The target is a response regulatory domain-containing protein from Desulfovibrionaceae.

Target sequence: MPASIRLDIAITDRNPHVREFLCRELCGEGHRVGALAGAGQLLEGLRGGHPPQVLVLDPEAAGPRLAEVAASLKRCPEVLVLLHVFEGEGQQPGFEGAFVVEKQPDIGALKAAIRALAAQFAGRGPDRAQQQEKP

Starting minibinder: MSEIIEKIKSKDPEDIEEYVKEAYKLAEEYLDDDEDKEKFKEQFAEYVAKKLGEDKDTIYDYVAYAFDVFKARN

The two are predicted to dock like this:
């Protein structure tokens, strides 16, 4: 068994080239990655009972439906949300518990956050009272 | 536009992030029109891809991401 677990990741970004870039980078880490153009595809997936394990969310990609996305995610607490945002965008109504990663030209921070989440899934067991420790 | 490309060619491309950052700064300094900036981005990505022996679309996807990041910081 590999040391790291393969995650089912959905990513969003307003820019289709950014979606392709992020998909390529995270697939290169060994994950199963799907790109979503916006809130519609995301909400369809959540309603259809096919939630990702991790959602990398660009709030601008959800646009005017961001509040609807937040409400749907509250009904899917098993989904771990990473806000992938520019500086100052980490405070989003309805996403107070989400992990926040600032967009950087080097995506090492995003990759490190996803590796930490992968380790969390690999370590799941009876001792779940200690959910996460911030790095 | 070709003047900006010639200025970038004088740089060492071993650090792609720094190379793209310089390109962004030059585009912002010399170009005012969004259409011209978009065209520059395409031309720059093509040049870098040829220089590195990489796929143009792969380089463009990174350049698009990095430009969005640099733009947000201004």
């Amino acid at each position: 068994m590999p040391a790291s677990i393969r995650l089912d990741i959905a990513i969003t970004d307003r820019n289709p080239h950014v979606r392709e870039f992020l998909c390529r980078e995270l697939c290169g880490e060994g994950h199963r990655v799907g790109a979503l153009a916006g809130a519609g595809q995301l909400l369809e997936g959540l309603r259809g009972g096919h939630p990702p394990q991790v959602l990398v969310l660009d709030p601008e990609a959800a646009g005017p439906r961001l509040a609807e996305v937040a409400a749907s995610l509250k009904r899917c607490p098993e989904v771990l949300v990473l806000l992938h945002v520019f500086e100052g965008e980490g405070q989003q109504p309805g996403f107070e518990g989400a992990f926040v990663v600032e967009k950087q030209p080097d995506i090492g921070a995003l990759k490190a956050a996803i590796r930490a989440l992968a380790a969390q899934f690999a370590g799941r067991g009876p001792d779940r009272a200690q959910q996460q420790e911030k790095p | 536009m070709s003047e900006i490309i010639e200025k970038i060619k004088s740089k060492d491309p071993e650090d792609i992030e720094e190379y793209v950052k310089e390109a962004y700064k030059l585009a912002e300094e010399y170009l005012d029109d969004d259409e011209d900036k978009e065209k520059f981005k395409e031309q720059f990505a093509e040049y870098v891809a040829k220089k590195l022996g990489e796929d143009k679309d792969t380089i463009y996807d990174y350049v698009a991401y990095a430009f969005d990041v640099f733009k947000a910081r201004n």

Nothing here comes from a lab measurement: the structures are computed, and each effect is judged from the predicted interface.

Each trial mutates the parent, the best design so far, beginning with the starting minibinder. Its R73, on helix 4, hydrogen-bonds to target Q104 and rests against P105. True or false: R73L would cost the binder some predicted binding? True, the prediction is weaker. Leucine still touches target P105, but hydrogen bonds from binder positions 73, 62 and 68 disappear, suggesting that arginine helps seat the helix.

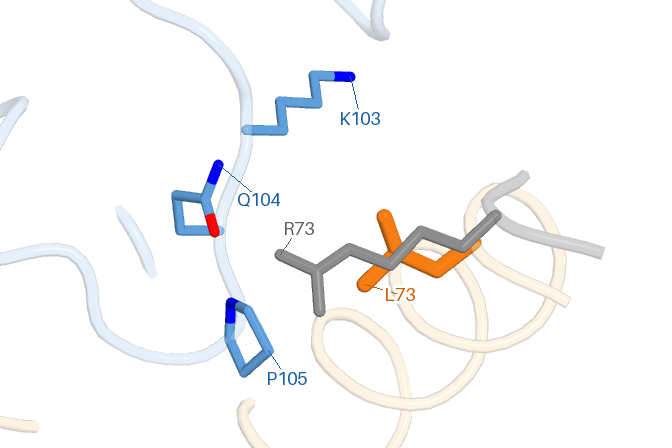
R73L beside target K103, Q104 and P105, with the old side chain gray, the new one orange and target residues blue. Each close-up shows one of several predicted models, with close polar atoms joined by dashes; some don't hold up in repeat predictions, and the text doesn't count them.

Binder D68, also on helix 4, hydrogen-bonds to target N15 near the like-charged D13. What's the binding verdict on D68E? Indifferent: no real change is predicted, and the parent stays. Glutamate keeps both the bond and the acidic neighbor, so its extra length seems tolerated.

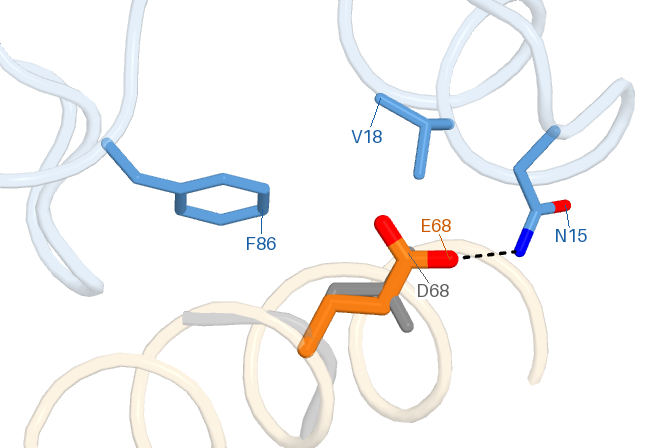
D68E with target N15, V18 and F86.

One turn away, binder Y65 nestles among target V18, F21, H84, K103, Q104, P105 and I107, and hydrogen-bonds to the Q104 backbone. What does Y65K/D68I, which also replaces the partner of target N15, do to affinity? It lowers predicted affinity sharply. The binder can no longer be placed reliably. Putting a charge in a largely nonpolar pocket and removing a hydrogen bond could both hurt, but this trial cannot separate them.

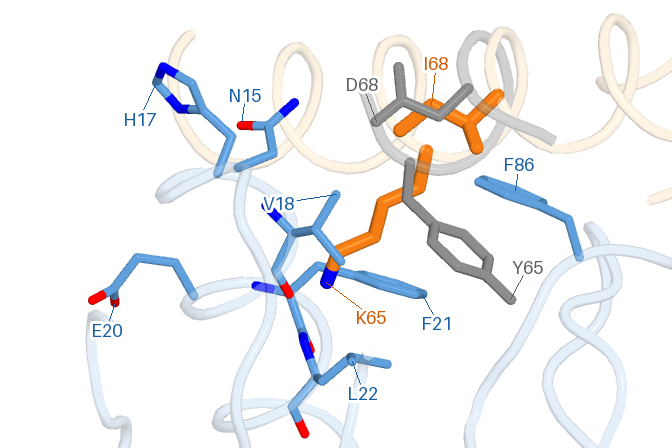
Y65K/D68I laid onto the parent's pose, near target N15, V18, F21 and F86.

Binder I4, in helix 1, and K37, in helix 3, make no lasting contact with the target. Does I4L/K37V leave binding better or worse than the parent's? Better, by prediction, and this becomes the parent. Neither new residue engages the target, so contacts don't explain the gain, and neither mutation can be credited alone.

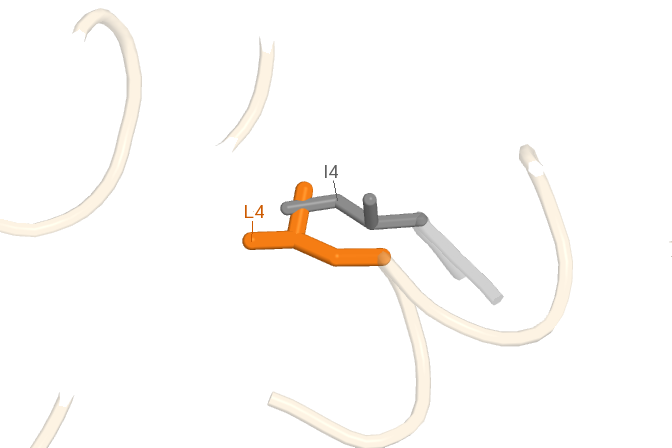
I4L, with no target residue close enough to draw.

Binder E17, in helix 2, touches target P105. On helix 4, D61 hydrogen-bonds to target H17, lies against F21 and forms a salt bridge with R24, while binder Y65 fills its pocket. Does E17S/D61W/Y65M give better affinity than the parent has? No, predicted affinity is far poorer. No dependable binding arrangement emerges. Losing the tyrosine ring or adding a bulky tryptophan might be responsible, though any of the mutations could contribute.

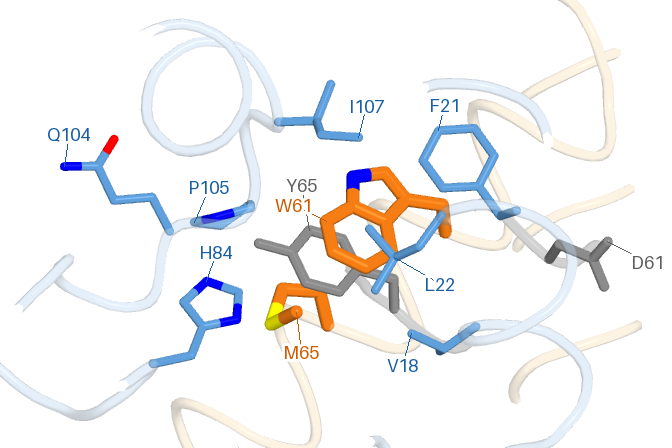
Y65M and D61W with target V18, F21, Q104, P105 and I107.

Binder V69, on helix 4, sits against target K103, Q104 and P105. True or false: V69I would weaken predicted binding? False; the modelled binding improves, and the mutation is carried forward. Isoleucine touches the same residues, perhaps filling the space more snugly with its extra carbon. Binder R73 recovers a hydrogen bond to target Q104 that the parent's model lacks, while binder Y65 loses touch with target K103.

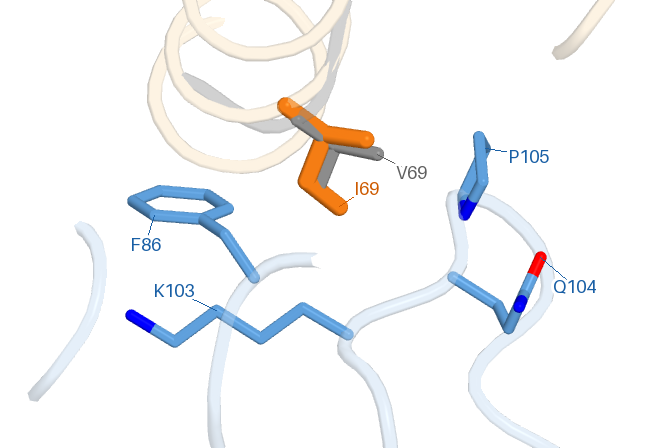
V69I with target F86, K103, Q104 and P105.

On helix 4, T58 leans on target R24, and binder D61 engages target H17, F21 and R24. Binder Y62 touches target F21 and hydrogen-bonds to the P105 backbone. What's the verdict on T58H/D61E/Y62V? Unfavorable: much weaker predicted binding. Histidine still meets target R24, and valine meets F21 but cannot make tyrosine's hydrogen bond. Glutamate keeps the salt bridge, yet loses target H17 and approaches the negative E20. Lost hydrogen bonds and charge repulsion may share the blame.

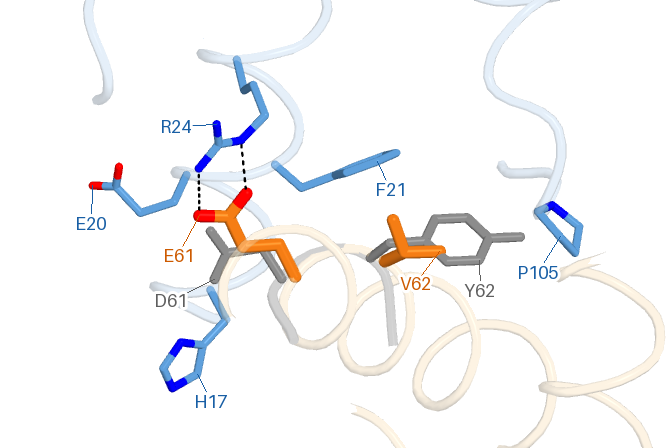
D61E and Y62V with target H17, E20, F21, R24 and P105.

Binder F70, near the end of helix 4, lies against target P105. What does F70Y do to affinity? It leaves predicted affinity about unchanged, so the parent stands. The ring still meets the proline, and binder E17 picks up target D106. The added hydroxyl seems to matter little.

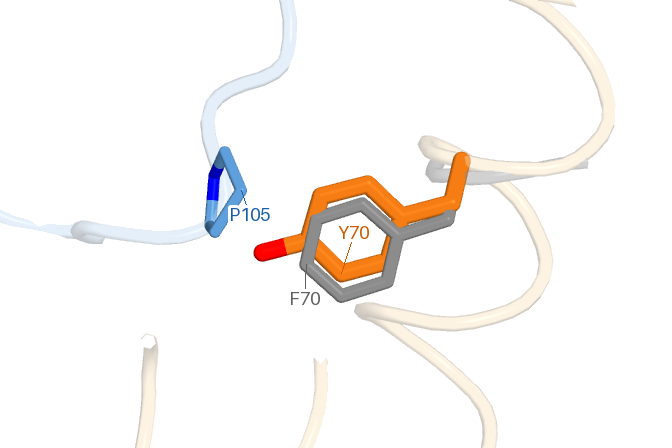
F70Y beside target P105.

Binder Y60, on helix 4, rests on target H17. Is binding better or worse with Y60F? Neither; the two look about equal in prediction, and tyrosine stays. Phenylalanine keeps the contact, and binder Y62 gains packing against target P105. In this parent, the ring alone appears sufficient.

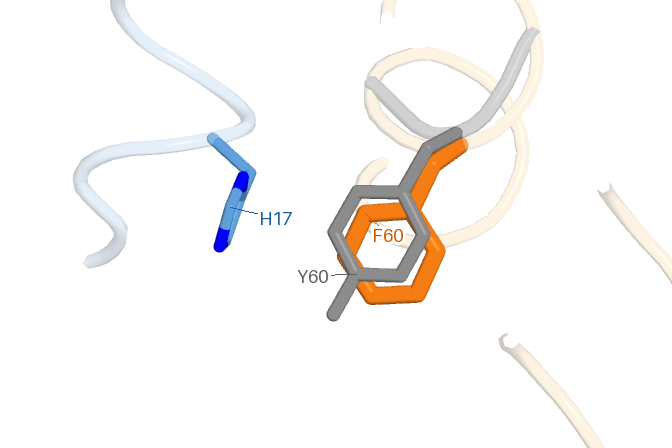
Y60F beside target H17.

Binder T58 touches the positively charged target R24. Does T58E give better affinity than the parent has? No, computed affinity is about equal, and the mutation is not kept. Glutamate does add a salt bridge to the arginine, but such pairs often barely repay the cost of shedding water, which may be the case here.

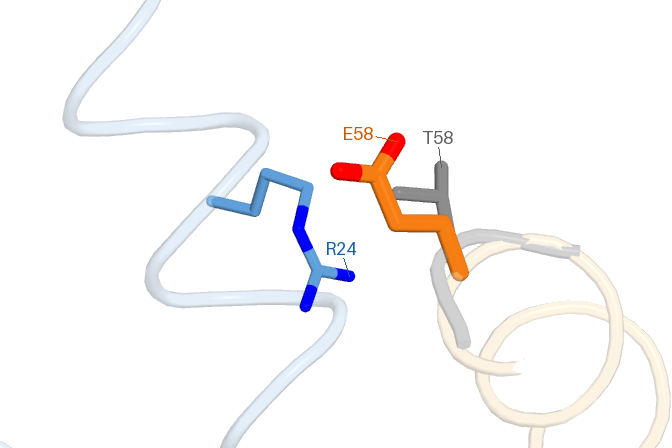
T58E beside target R24.

Binder Y60, F70 and R73 meet target H17, P105 and Q104, respectively. True or false: Y60H/F70L/R73K would cost predicted binding? True, the predicted loss is large. Histidine only grazes target H17, and neither leucine nor lysine holds a contact. Binder D68 loses its bond to target N15 and binder E17 shifts from target P105 to D106, though binder Y62 gains packing on the proline. Several supports probably weaken together.

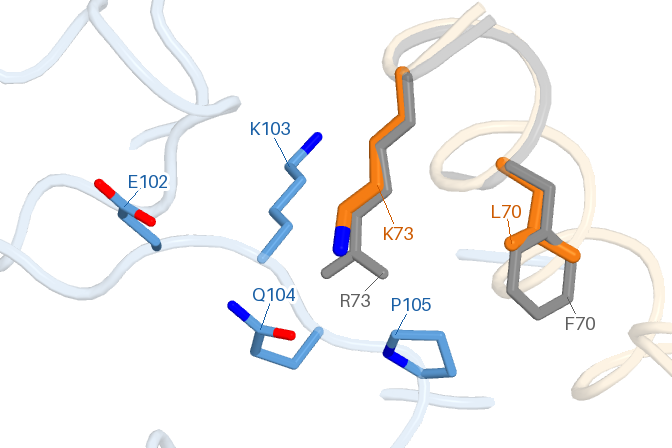
R73K and F70L with target E102, K103, Q104 and P105.

Binder D68 bonds to target N15 but sits close to the negative D13. What's the binding verdict on D68I alone? Unfavorable: predicted binding is far weaker, with no trustworthy placement of the binder. Since glutamate is tolerated, the carboxylate's polar interactions likely outweigh any repulsion. This mutation is enough to produce a collapse like that of Y65K/D68I, so the effect of Y65K itself remains unknown.

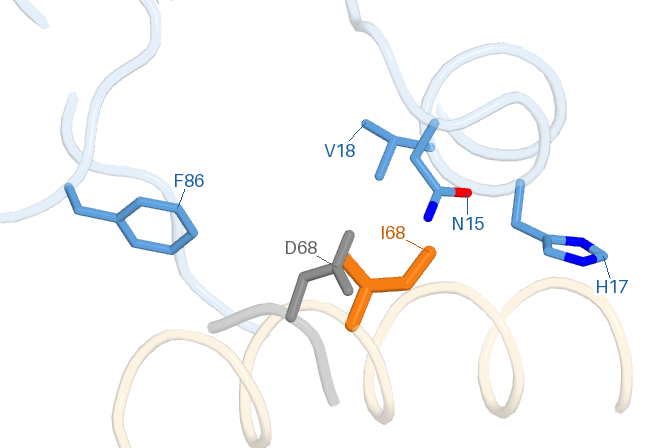
D68I with target N15, H17, V18 and F86.

Binder R73 hydrogen-bonds to target Q104. What does R73Y do to affinity? It lowers the predicted affinity. Tyrosine instead lies against target F86 and E87 and hydrogen-bonds to the backbones of E87 and K103. As with leucine, the link to target Q104 is gone, and the new contacts apparently do not make up for it.

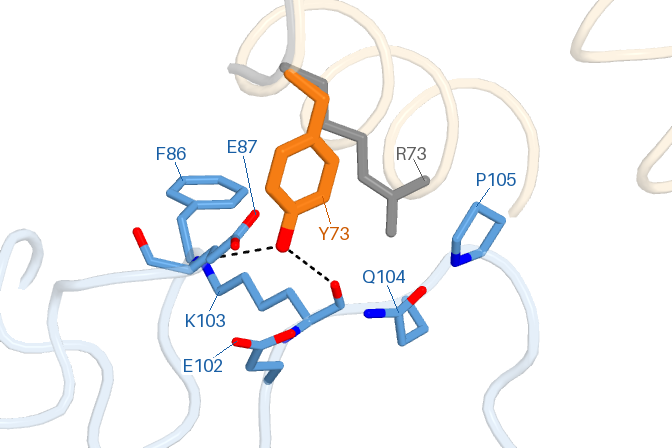
R73Y with target F86, E87, K103 and Q104.

Early in helix 4, binder D57 just brushes target R24 and binder T58 leans on it. Binder D61 forms a salt bridge with that arginine, bonds to target H17 and touches F21. Does D57R/T58Y/D61L leave binding better or worse? Better in the prediction, and it becomes the parent.

Binder R57 forms a salt bridge with target E20, despite the nearby positive R24. Binder Y58 lies against target F21 and E25, hydrogen-bonding to the latter, and binder L61 fits among target H17, E20, F21 and R24. Elsewhere, binder D55 takes over the bridge to target R24, binder Y60 bonds to target H17, and binder Y62 packs against target P105. Covering the target's F21 with nonpolar surface while pairing charges around it plausibly explains the gain, though no single mutation is isolated.

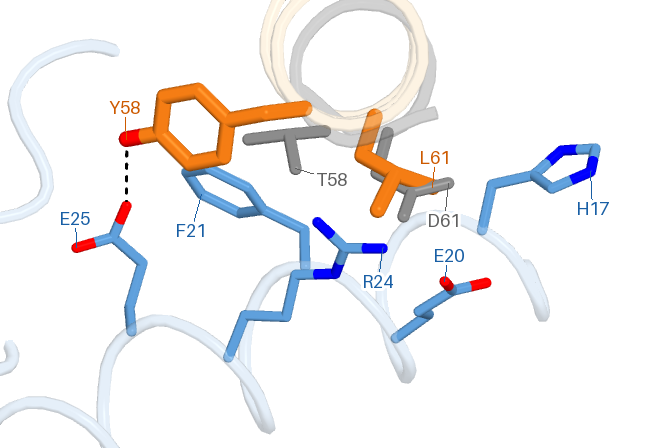
D61L and T58Y with target H17, E20, F21, R24 and E25.

Binder F70 still rests on target P105. Does F70V give better affinity than this parent has? No, expected affinity is poorer. Valine makes no stable target contact, and the bridge from binder D55 to target R24 also goes. Valine is probably too short to reach the proline as phenylalanine and tyrosine do.

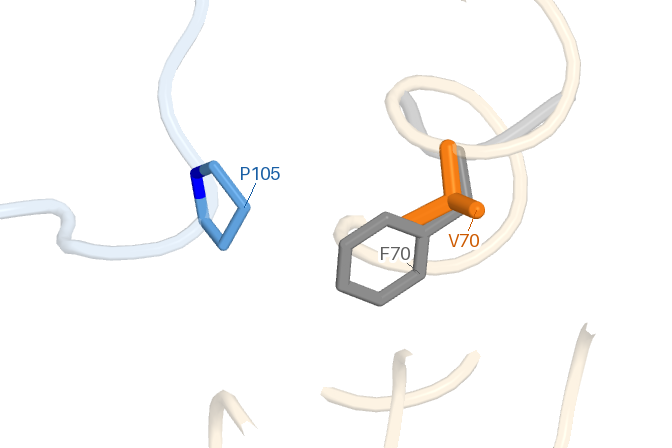
F70V beside target P105.

In this parent, binder D68 forms a salt bridge with target R14 as well as bonding to N15 near D13. True or false: D68T would give up some predicted binding? True, and the predicted drop is large. The binder adopts a different pose, with threonine against target F21. A short, neutral side chain seems unable to replace the carboxylate, even one capable of hydrogen bonding.

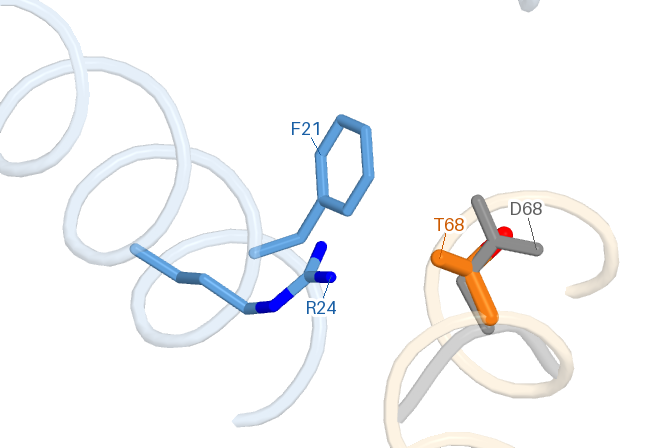
D68T with target F21 and R24, the parent laid onto the variant's pose.

Binder D55, in a loop, pairs with target R24. On helix 4, A64 lightly touches target N15, H17 and V18, and binder F70 covers target P105. What's the binding verdict on D55L/A64G/F70H? Unfavorable: far weaker computed binding. Leucine loses the salt bridge, glycine only skims target N15 and V18, and histidine scarcely reaches P105. Binder Y60 and R73 lose their hydrogen bonds, although binder E17 gains contact with target D106. Glycine may also loosen the helix, but the causes cannot be separated.

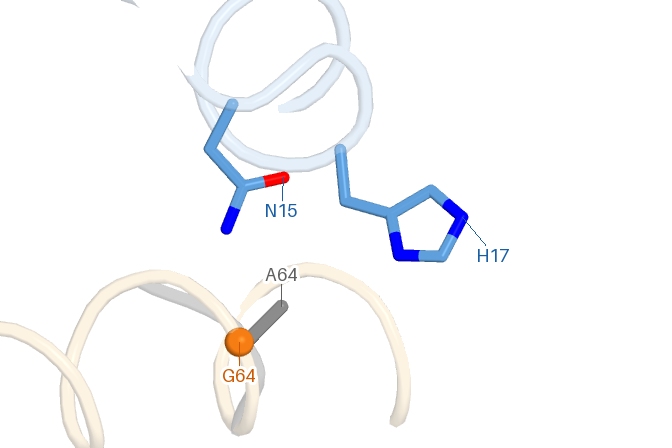
A64G with target N15 and H17.

The best design overall carries I4L/K37V/D57R/T58Y/D61L/V69I. It is predicted to bind far better than the starting design, and its interface is modelled with confidence.

Final sequence: MSELIEKIKSKDPEDIEEYVKEAYKLAEEYLDDDEDVEKFKEQFAEYVAKKLGEDKRYIYLYVAYAFDIFKARN

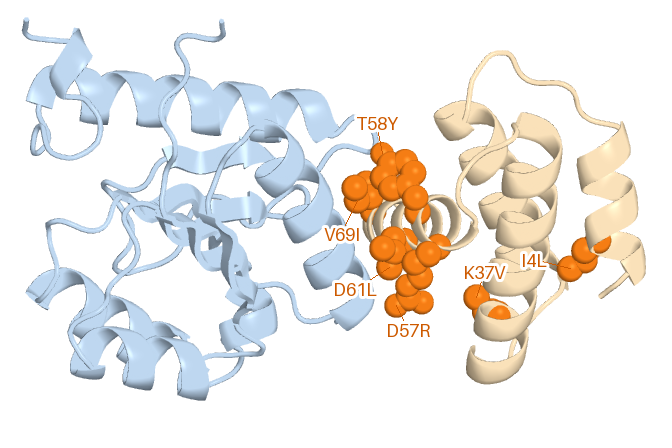
The whole final complex, with the target pale blue, the binder pale orange and side chains that differ from the start as orange spheres.

The predictions favor a binder that meets this target mainly through helix 4. The clearest preference is for an acidic side chain at binder position 68, facing target N15 and R14. Around the target's K103 to P105 stretch, they favor isoleucine over valine at binder position 69, phenylalanine or tyrosine at 70, and arginine at 73. Binder Y62 and Y65 combine ring packing with hydrogen bonds to the target backbone and look worth keeping, although neither is mutated alone.

Along the target helix running from H17 to E25, the predictions favor tyrosine or phenylalanine at binder position 60 and the combination of R57, Y58 and L61, with binder D55 pairing with target R24. Away from the interface, binder L4 and V37 are favored together, for unclear reasons. The predictions argue against isoleucine or threonine at 68, a small side chain at 70, and leucine or tyrosine at 73. They also caution against assuming that an added salt bridge or hydrogen bond is an improvement in itself.